The surface the binder covers on this rhodanese domain-containing protein from Vanrija is made mostly of loops. It takes in a stretch near the N-terminus, a loop rich in aspartates and a cysteine-bearing loop, with basic side chains from helices alongside.

The target sequence is MSTTTKAPWHAALPKPTSTPASVTVAELREIAKTKAAGKEYIVVDARRADFDVSDPGSNFIHPAAINLPAHTLYQTLPVVAPLLQNIPQVIFHCNSCKAGSRGERTAGWYQDYLDANGITTSKAYVLEGGFKALKAEAPEELKEVSV

The binder, a helical minibinder of 94 residues, starts as GLLRRLIRRLRRRVLEESKDPRFQRILERLFNEMEAVVGSPNAEEKIKEILQNYIASQENLKYQDKLEDIEYDILDLVKKDKRRRRRRRRHRRQ

Folding the sequences together gives this model.
């Protein structure tokens, strides 16, 4: 049967209601100099297949990042968010972080979770420009990964 | 027109960034289809349908996330072209 139209991968999921704060690459660089990764801030890299260890352009990750693909993040928030909710700055990104992107959506879902549960010890941020901006502006600070 | 030139510029950029010949062939087909409909009355709707068909295709599963990023870029260009055309119509009416 024809598949001439397809709903977005997030169509069955709630639309985030929060407008997450943002950080620039320059601001993340300053955070990384002065704050403890995994305690005072953490990066959530929401890429899935475009974090590709066989592609020299995409096989890098921020040293404070965990990779939690956007496609399953909403469903796993009840187990993921308790692990993150005592970290004041949780910084989400995808490849581009444009409006409606995976990075913006995942940050919004995390913030909505915090708000719904009355948690104020943590806050969601979107990294402006995503992985593209990290690679362009601070490539020497990224960690290469491989098989 | 402007939209066609913007799409061709994006085409050159994404092809230069990819090192995967299979993905490059997928991109070439995708952009050929989008450029073919740019001048039509329903170009925006047709472009969205073309993008969704490539993203939904089982043979493109490995590239789905990269295709979704391209979709965001293309839809931004479509919005930019629409806003520019609206501004030009307002200026002509003055």
């Amino acid at each position: 049967m024809s598949t001439t139209t397809k709903a977005p991968w997030h169509a069955a999921l709630p639309k985030p209601t929060s407008t997450p704060a943002s950080v620039t690459v320059a601001e993340l660089r300053e955070i990384a100099k002065t704050k403890a990764a995994g305690k005072e801030y953490i990066v959530v890299d929401a890429r899935r297949a475009d974090f590709d260890v066989s592609d020299p352009g995409s096989n890098f990750i921020h040293p404070a990042a965990i990779n939690l693909p956007a496609h399953t993040l909403y469903q796993t928030l009840p187990v993921v968010a308790p692990l993150l909710q005592n970290i004041p700055q949780v910084i989400f990104h995808c490849n581009s972080c444009k409006a409606g992107s995976r990075g913006e959506r995942t940050a919004g879902w995390y913030q909505d979770y915090l708000d719904a549960n009355g948690i104020t010890t943590s806050k969601a941020y979107v990294l402006e420009g995503g992985f593209k901006a990290l690679k362009a502006e601070a490539p020497e600070e990224l960690k290469e990964v491989s098989v | 027109g402007l939209l066609r030139r913007l799409i061709r510029r994006l085409r050159r950029r994404v092809l230069e960034e990819s090192k995967d010949p299979r993905f490059q062939r997928i991109l070439e087909r995708l952009f050929n289809e989008m450029e073919a409909v740019v001048g039509s009355p329903n170009a925006e709707e047709k472009i969205k349908e073309i993008l969704q068909n490539y993203i939904a295709s089982q043979e493109n599963l490995k590239y789905q996330d990269k295709l979704e990023d391209i979709e965001y870029d293309i839809l931004d260009l479509v919005k930019k072209d629409k806003r520019r055309r609206r501004r030009r119509r307002r200026h002509r009416r003055q």

All structures and outcomes here come from prediction, and none has been measured. Each trial makes one or more replacements in the parent, the best design up to that point, and is compared with it. The first parent is the starting design, which the prediction cannot place reliably on the target.

Trial 1 makes D65L/D76E in the binder's fourth helix, where neither aspartate has contacts that can yet be assigned. Predicted affinity is lower, and the pair is dropped. The variant also lacks a dependable pose, so contacts cannot say whether removing one charge or lengthening the other side chain is responsible.

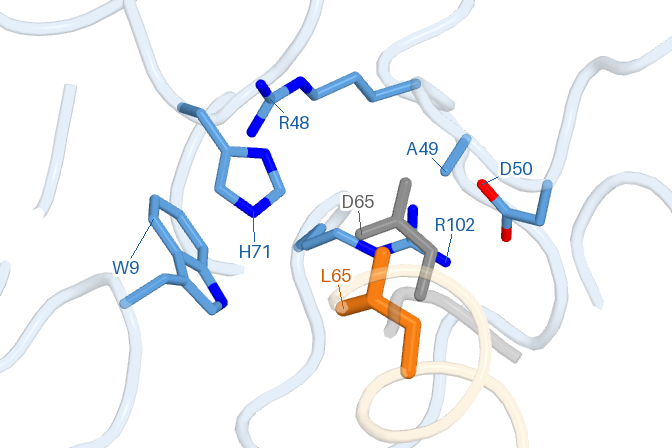
D65L is shown near target W9, R48, A49, D50, H71 and R102, with the old side chain gray, the new one orange and target residues blue. Throughout, dashed lines are the polar contacts of just the one model drawn; only those that persist from model to model count as bonds in the text.

Trial 2, E49N/K82E, neutralizes an acid in the third helix and reverses a charge in the fourth, both without known partners. Predicted affinity is about the same. The binder's placement remains uncertain, and the starting design stays the parent.

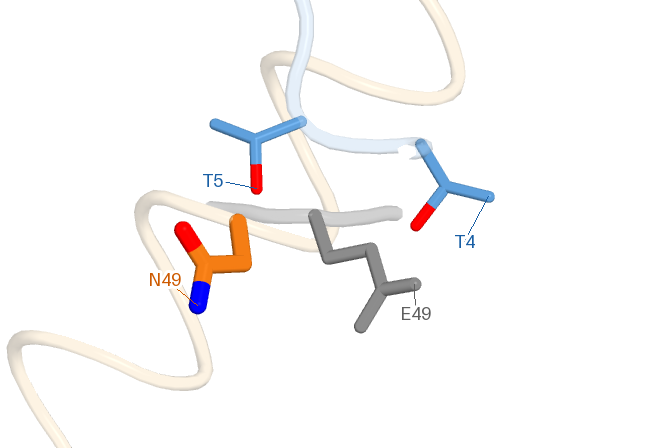
E49N is shown with target T4 and T5.

In trial 3, Q52L/E68P/D76G alters the third and fourth helices, again with no trustworthy contacts to start from. The result is lower predicted affinity, and nothing is kept. No clear pose emerges. Proline and glycine both tend to destabilize helices, which may be the cost here.

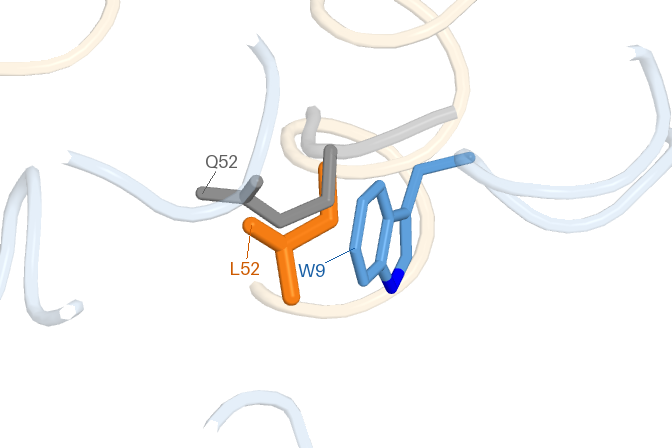
Q52L is shown with target W9, the old binder laid onto the new pose.

Trial 4 is the single replacement A56N, at a third-helix alanine with no established contact. Predicted affinity is higher, and the variant becomes the parent. The binder now has a defined pose, in which N56 lies against target K6 and hydrogen bonds to its backbone. An amide can pair with the exposed backbone of a loop as a methyl group cannot, which may help settle the binder in place.

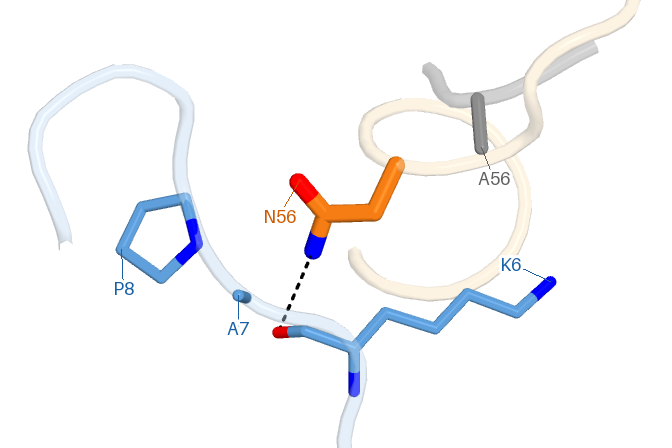
A56N is shown with target K6, A7 and P8.

Trial 5 makes N56Y/Q64L/D65P. In the parent, N56 holds the target's K6 backbone, and Q64 only grazes target W9, R48 and H71. Binder D65 sits against target R48, A49 and D50, forming a salt bridge with R48 and a hydrogen bond to the A49 backbone. Predicted affinity is much lower, and the variant is discarded. The defined pose is gone. Lost polar contacts, a bulky tyrosine and a proline within a helix are all plausible causes that this trial cannot separate.

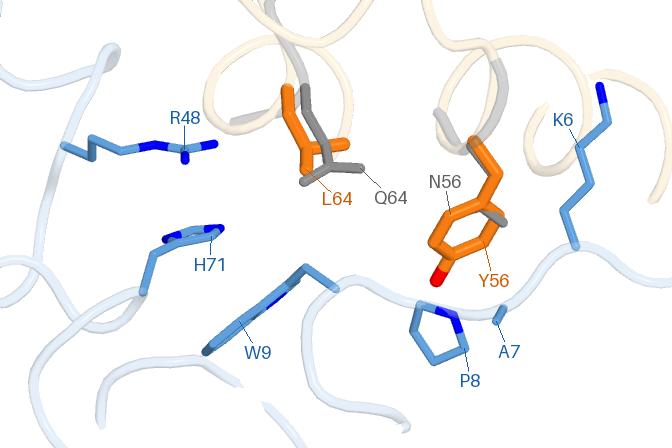
N56Y and Q64L are shown with target K6, A7, P8, W9, R48 and H71, the variant laid onto the parent's pose.

Trial 6 tests R13E/K19R/D73E. R13 in the first helix and K19 in a loop make no lasting contact, while D73 in the fourth helix forms a salt bridge with target K132. This variant has higher predicted affinity, and all three replacements carry forward. E73 keeps the bridge and also rests against target S96 and K98, E13 bridges to K132 as well, and R19 stays clear of the target.

Elsewhere, binder D69 gains a hydrogen bond to target S96 and is no longer close to the like charge of target D50. Binder Y72 settles against target G100, while binder K66 loses a salt bridge to target D52. Better charge matching around K132 and the longer reach of glutamate probably help, though no single replacement can be credited.

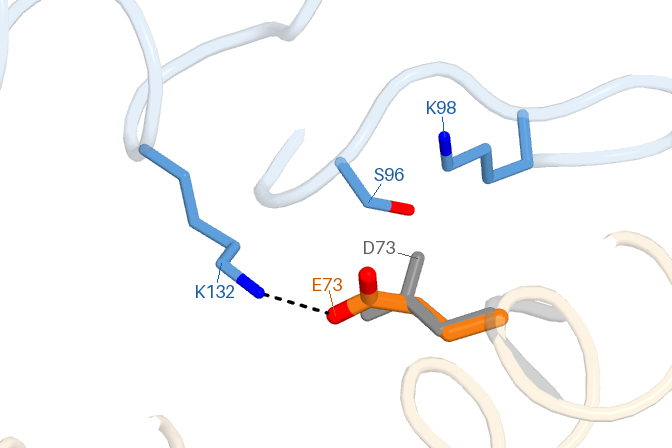
D73E is shown with target S96, K98 and K132, the old binder laid onto the new pose.

Trial 7, E59P/E71K, replaces a loop glutamate and a fourth-helix glutamate, neither in steady contact with the target. Predicted affinity is much higher, making this the new parent. P59 has no steady partner either, and K71 merely brushes target P8. Binder Q52 now lies along target K6, A7 and P8, while binder K66 gives up its contact with target D50 and its salt bridge to D55. These contacts do little to explain so large a gain. Proline may stiffen the loop leading into the fourth helix, or the removal of two negative charges may suit a partly acidic site.

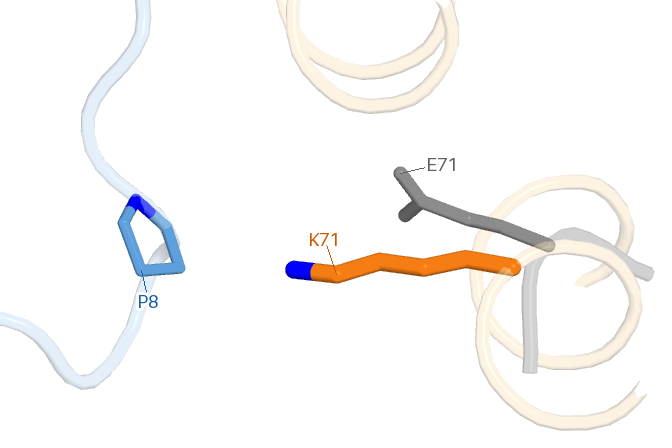
E71K is shown with target P8.

Trial 8 makes E13K/Q64H/E68P. In the parent, E13 pairs with target K132, Q64 hydrogen bonds to target R48, and E68 both rests on target W9 and hydrogen bonds to it. Predicted affinity falls sharply, so the parent stands. The variant cannot be placed reliably. A lysine facing K132, a changed partner for R48 and a proline in the main contact helix could each contribute.

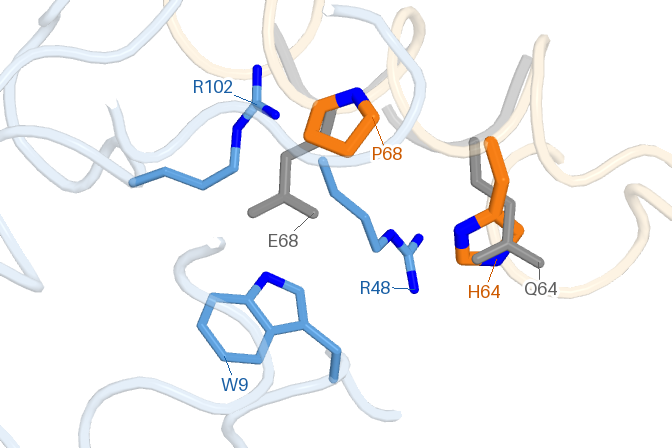
E68P and Q64H are shown with target W9, R48 and R102, the variant laid onto the parent's pose.

Trial 9, E68F/D69N, replaces neighboring acids. E68 is the partner of target W9, and D69 lies against target N95, hydrogen bonds to it and forms a salt bridge with target R102. Predicted affinity is far lower, and neither replacement is kept. Again there is no dependable pose. Phenylalanine cannot accept a hydrogen bond as glutamate does, and asparagine has no charge to offer R102, so either loss or both may matter.

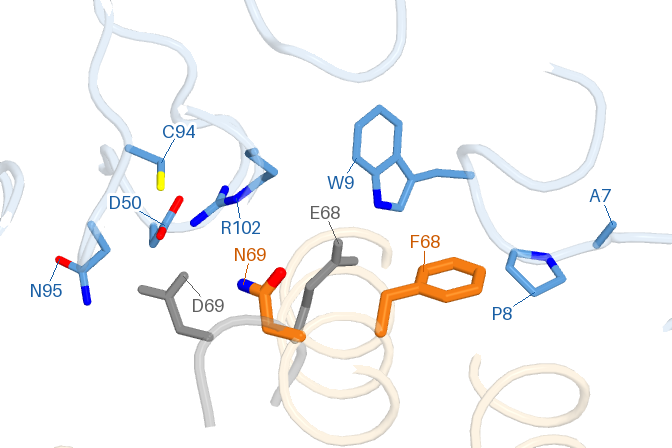
D69N and E68F are shown with target A7, P8, W9, D50, C94, N95 and R102.

Trial 10 tries Q24K/N56G/K79R. Q24 in the second helix has no steady partner, and K79 only skims target A99. N56 now hydrogen bonds to the backbone of target T5 and A7 and lies against K6. Predicted affinity is essentially unchanged, and the parent is retained.

K24 and R79 behave like the residues they replace, while G56 just reaches target T4. Binder Q52 gains a hydrogen bond to the target's K6 backbone but leaves A7. The bridge from binder E13 to target K132 and the hydrogen bond from binder Y72 to target H10 also disappear. Despite its earlier benefit, N56 seems dispensable in this setting, perhaps because Q52 takes over the backbone contact.

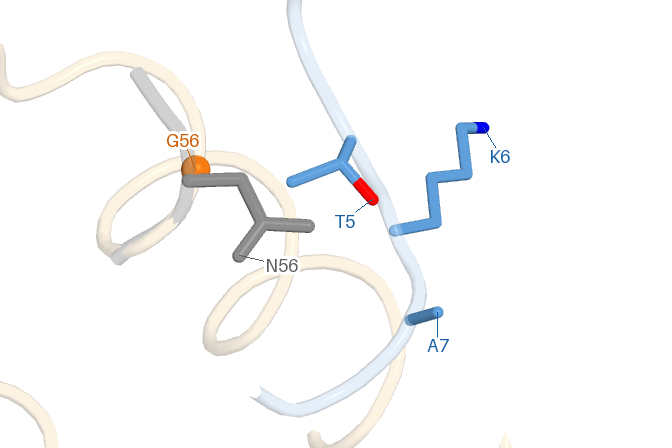
N56G is shown with target T5, K6 and A7.

Trial 11 is E68A/E73M, replacing the acid on target W9 and the acid that lies against target S96 and K98 and pairs with K132. Predicted affinity comes out lower, and the pair is rejected. A68 has no steady contact. M73 rests against S96, K98 and K132 but cannot form a salt bridge, although binder E17 picks one up with K132. Nonpolar contact and a substitute bridge apparently do not make up for the two glutamates.

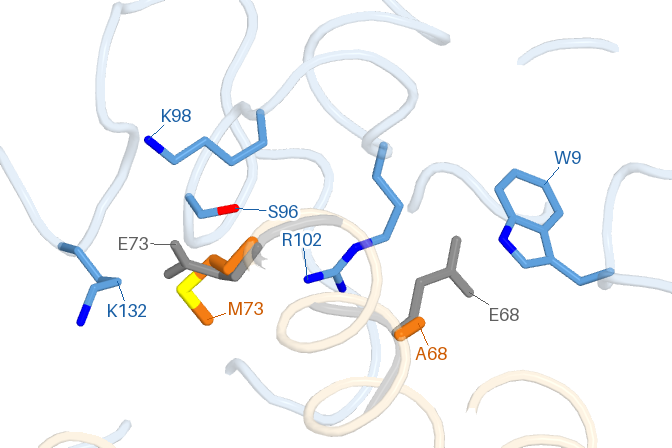
E73M and E68A are shown with target W9, S96, K98, R102 and K132.

In trial 12, L61A/D76S shortens two fourth-helix side chains. L61 rests on target R48, and D76 lies against target K98 in a salt bridge. Predicted affinity holds roughly level, and the parent stays. A61 only grazes R48 and A49, and S76 hardly reaches K98. The E13 bridge to target K132 and the Y72 bond to target H10 are lost again, but binder K80 is no longer close to the like charge of K98. That relief may offset the losses, or these contacts may simply contribute little.

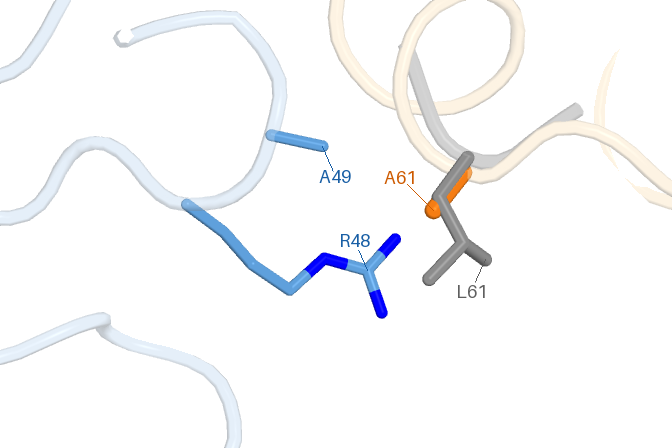
L61A is shown with target R48 and A49.

Trial 13, Q52N, removes one methylene from the glutamine lying along target K6, A7 and P8. There is no appreciable change in predicted affinity, and Q52 is retained. N52 makes no steady contact, and binder Y72 again loses its bond to target H10. The packing by Q52 therefore seems an unlikely explanation for the gain in trial 7.

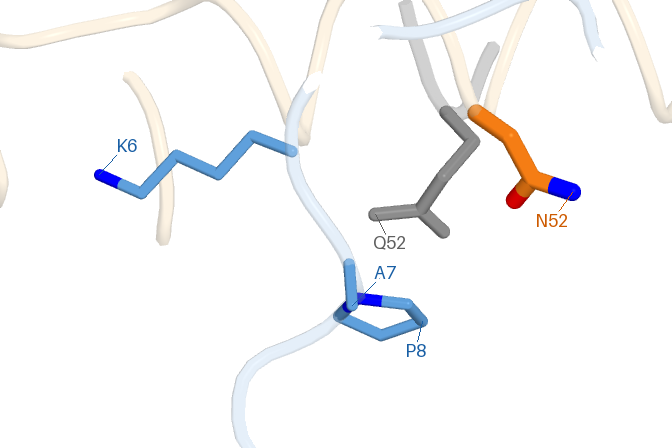
Q52N is shown with target K6, A7 and P8.

Trial 14 makes N53D/E68V. N53 lightly touches target K6, and E68 hydrogen bonds to target W9. Predicted affinity is lower, so the parent is unchanged. D53 gains a salt bridge with K6, while V68 still lies against W9 but without the hydrogen bond. Every variant that replaces E68 has fared worse, which suggests that packing alone is insufficient here, although each also carries other replacements.

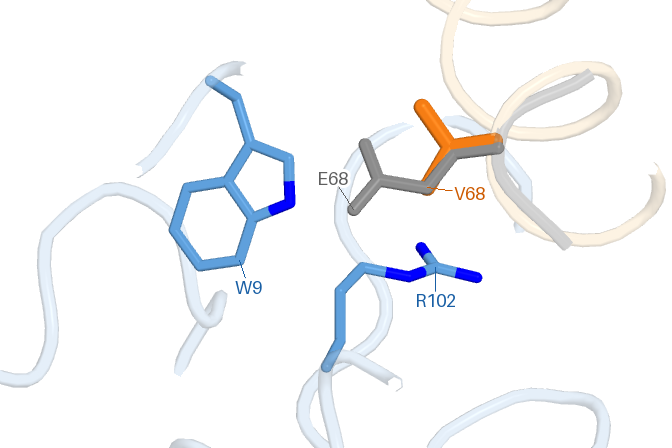
E68V is shown with target W9 and R102.

Trial 15 tests Q52T/N53Q/K62P. Q52 lies along target K6 to P8, and N53 brushes K6. K62, early in the fourth helix, rests on target A49 and D52 and forms salt bridges with D52 and D55. The variant has lower predicted affinity and is set aside. T52 and Q53 make no lasting contact, and P62 touches only A49. Binder K66 regains its bridge to target D55, while binder N56 loses its bond to the target's A7 backbone. Since losing the Q52 contacts was tolerated in trial 13, removing the lysine from the acidic loop is a likely cause, though it is not isolated.

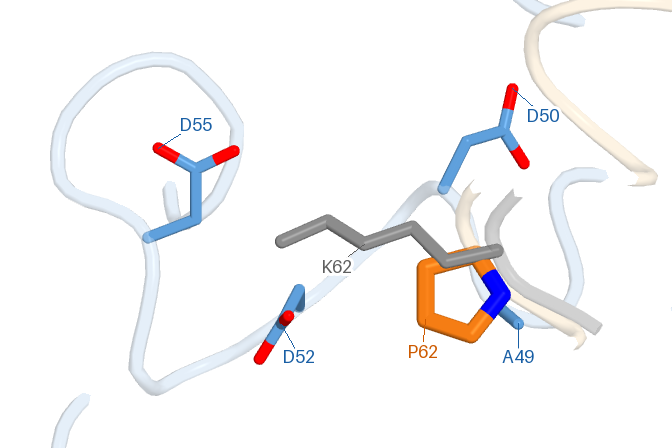
K62P is shown with target A49, D50, D52 and D55.

Trial 16 makes D65N alone. D65 lies against target R48 and D50, forms a salt bridge with R48 and hydrogen bonds to the backbone of A49 and D50, despite the nearby negative charge of D50. Predicted affinity is much lower, and the parent stands. The prediction no longer finds a reliable pose. Asparagine is almost the same size as aspartate, so the carboxylate itself appears essential, probably because it can both pair with the arginine and accept hydrogen bonds from the backbone. This also fits the results with leucine and proline here.

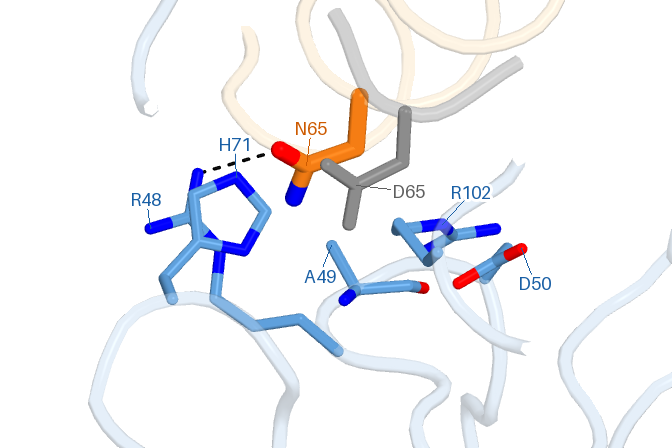
D65N is shown with target R48, A49, D50, H71 and R102.

The best design overall is the one from trial 7, carrying R13E/K19R/A56N/E59P/E71K/D73E. Its modelled interface is confident, and its predicted affinity is much higher than that of the starting design.

Its sequence is GLLRRLIRRLRREVLEESRDPRFQRILERLFNEMEAVVGSPNAEEKIKEILQNYINSQPNLKYQDKLEDIKYEILDLVKKDKRRRRRRRRHRRQ

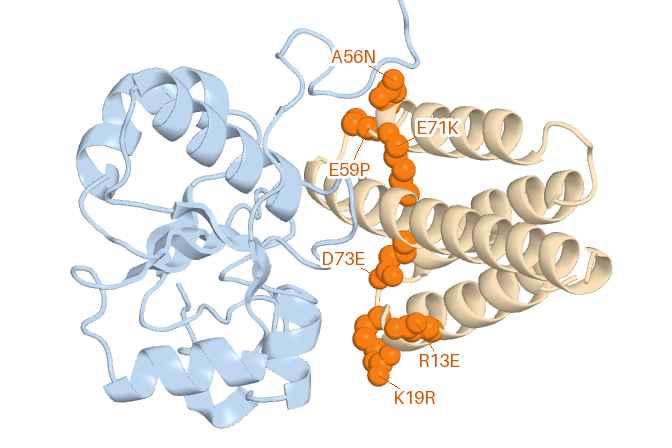
The final complex is shown with the target pale blue, the binder pale orange and the side chains that differ from the start as orange spheres.

Against this target, the predictions favor a helix that presents charged side chains to matching partners along the loops. The firmest requirement is aspartate at binder position 65, facing target R48 and the backbone of A49 and D50. With evidence only from combined replacements, they also favor binder E68 for target W9, D69 for N95 and R102, E73 for S96, K98 and K132, and K62 for D52 and D55. Binder P59 and K71 are worth keeping together, though their contacts do not explain the benefit.

Around the target's N-terminal stretch, the predictions favor a polar side chain that can reach the backbone, such as binder N56, with some freedom once the pose is established. Shorter side chains are tolerated at binder positions 52, 61 and 76 in the combinations tried. The changes to avoid are neutralizing the central acids of the fourth helix, trading them for hydrophobic residues, and putting proline inside that helix.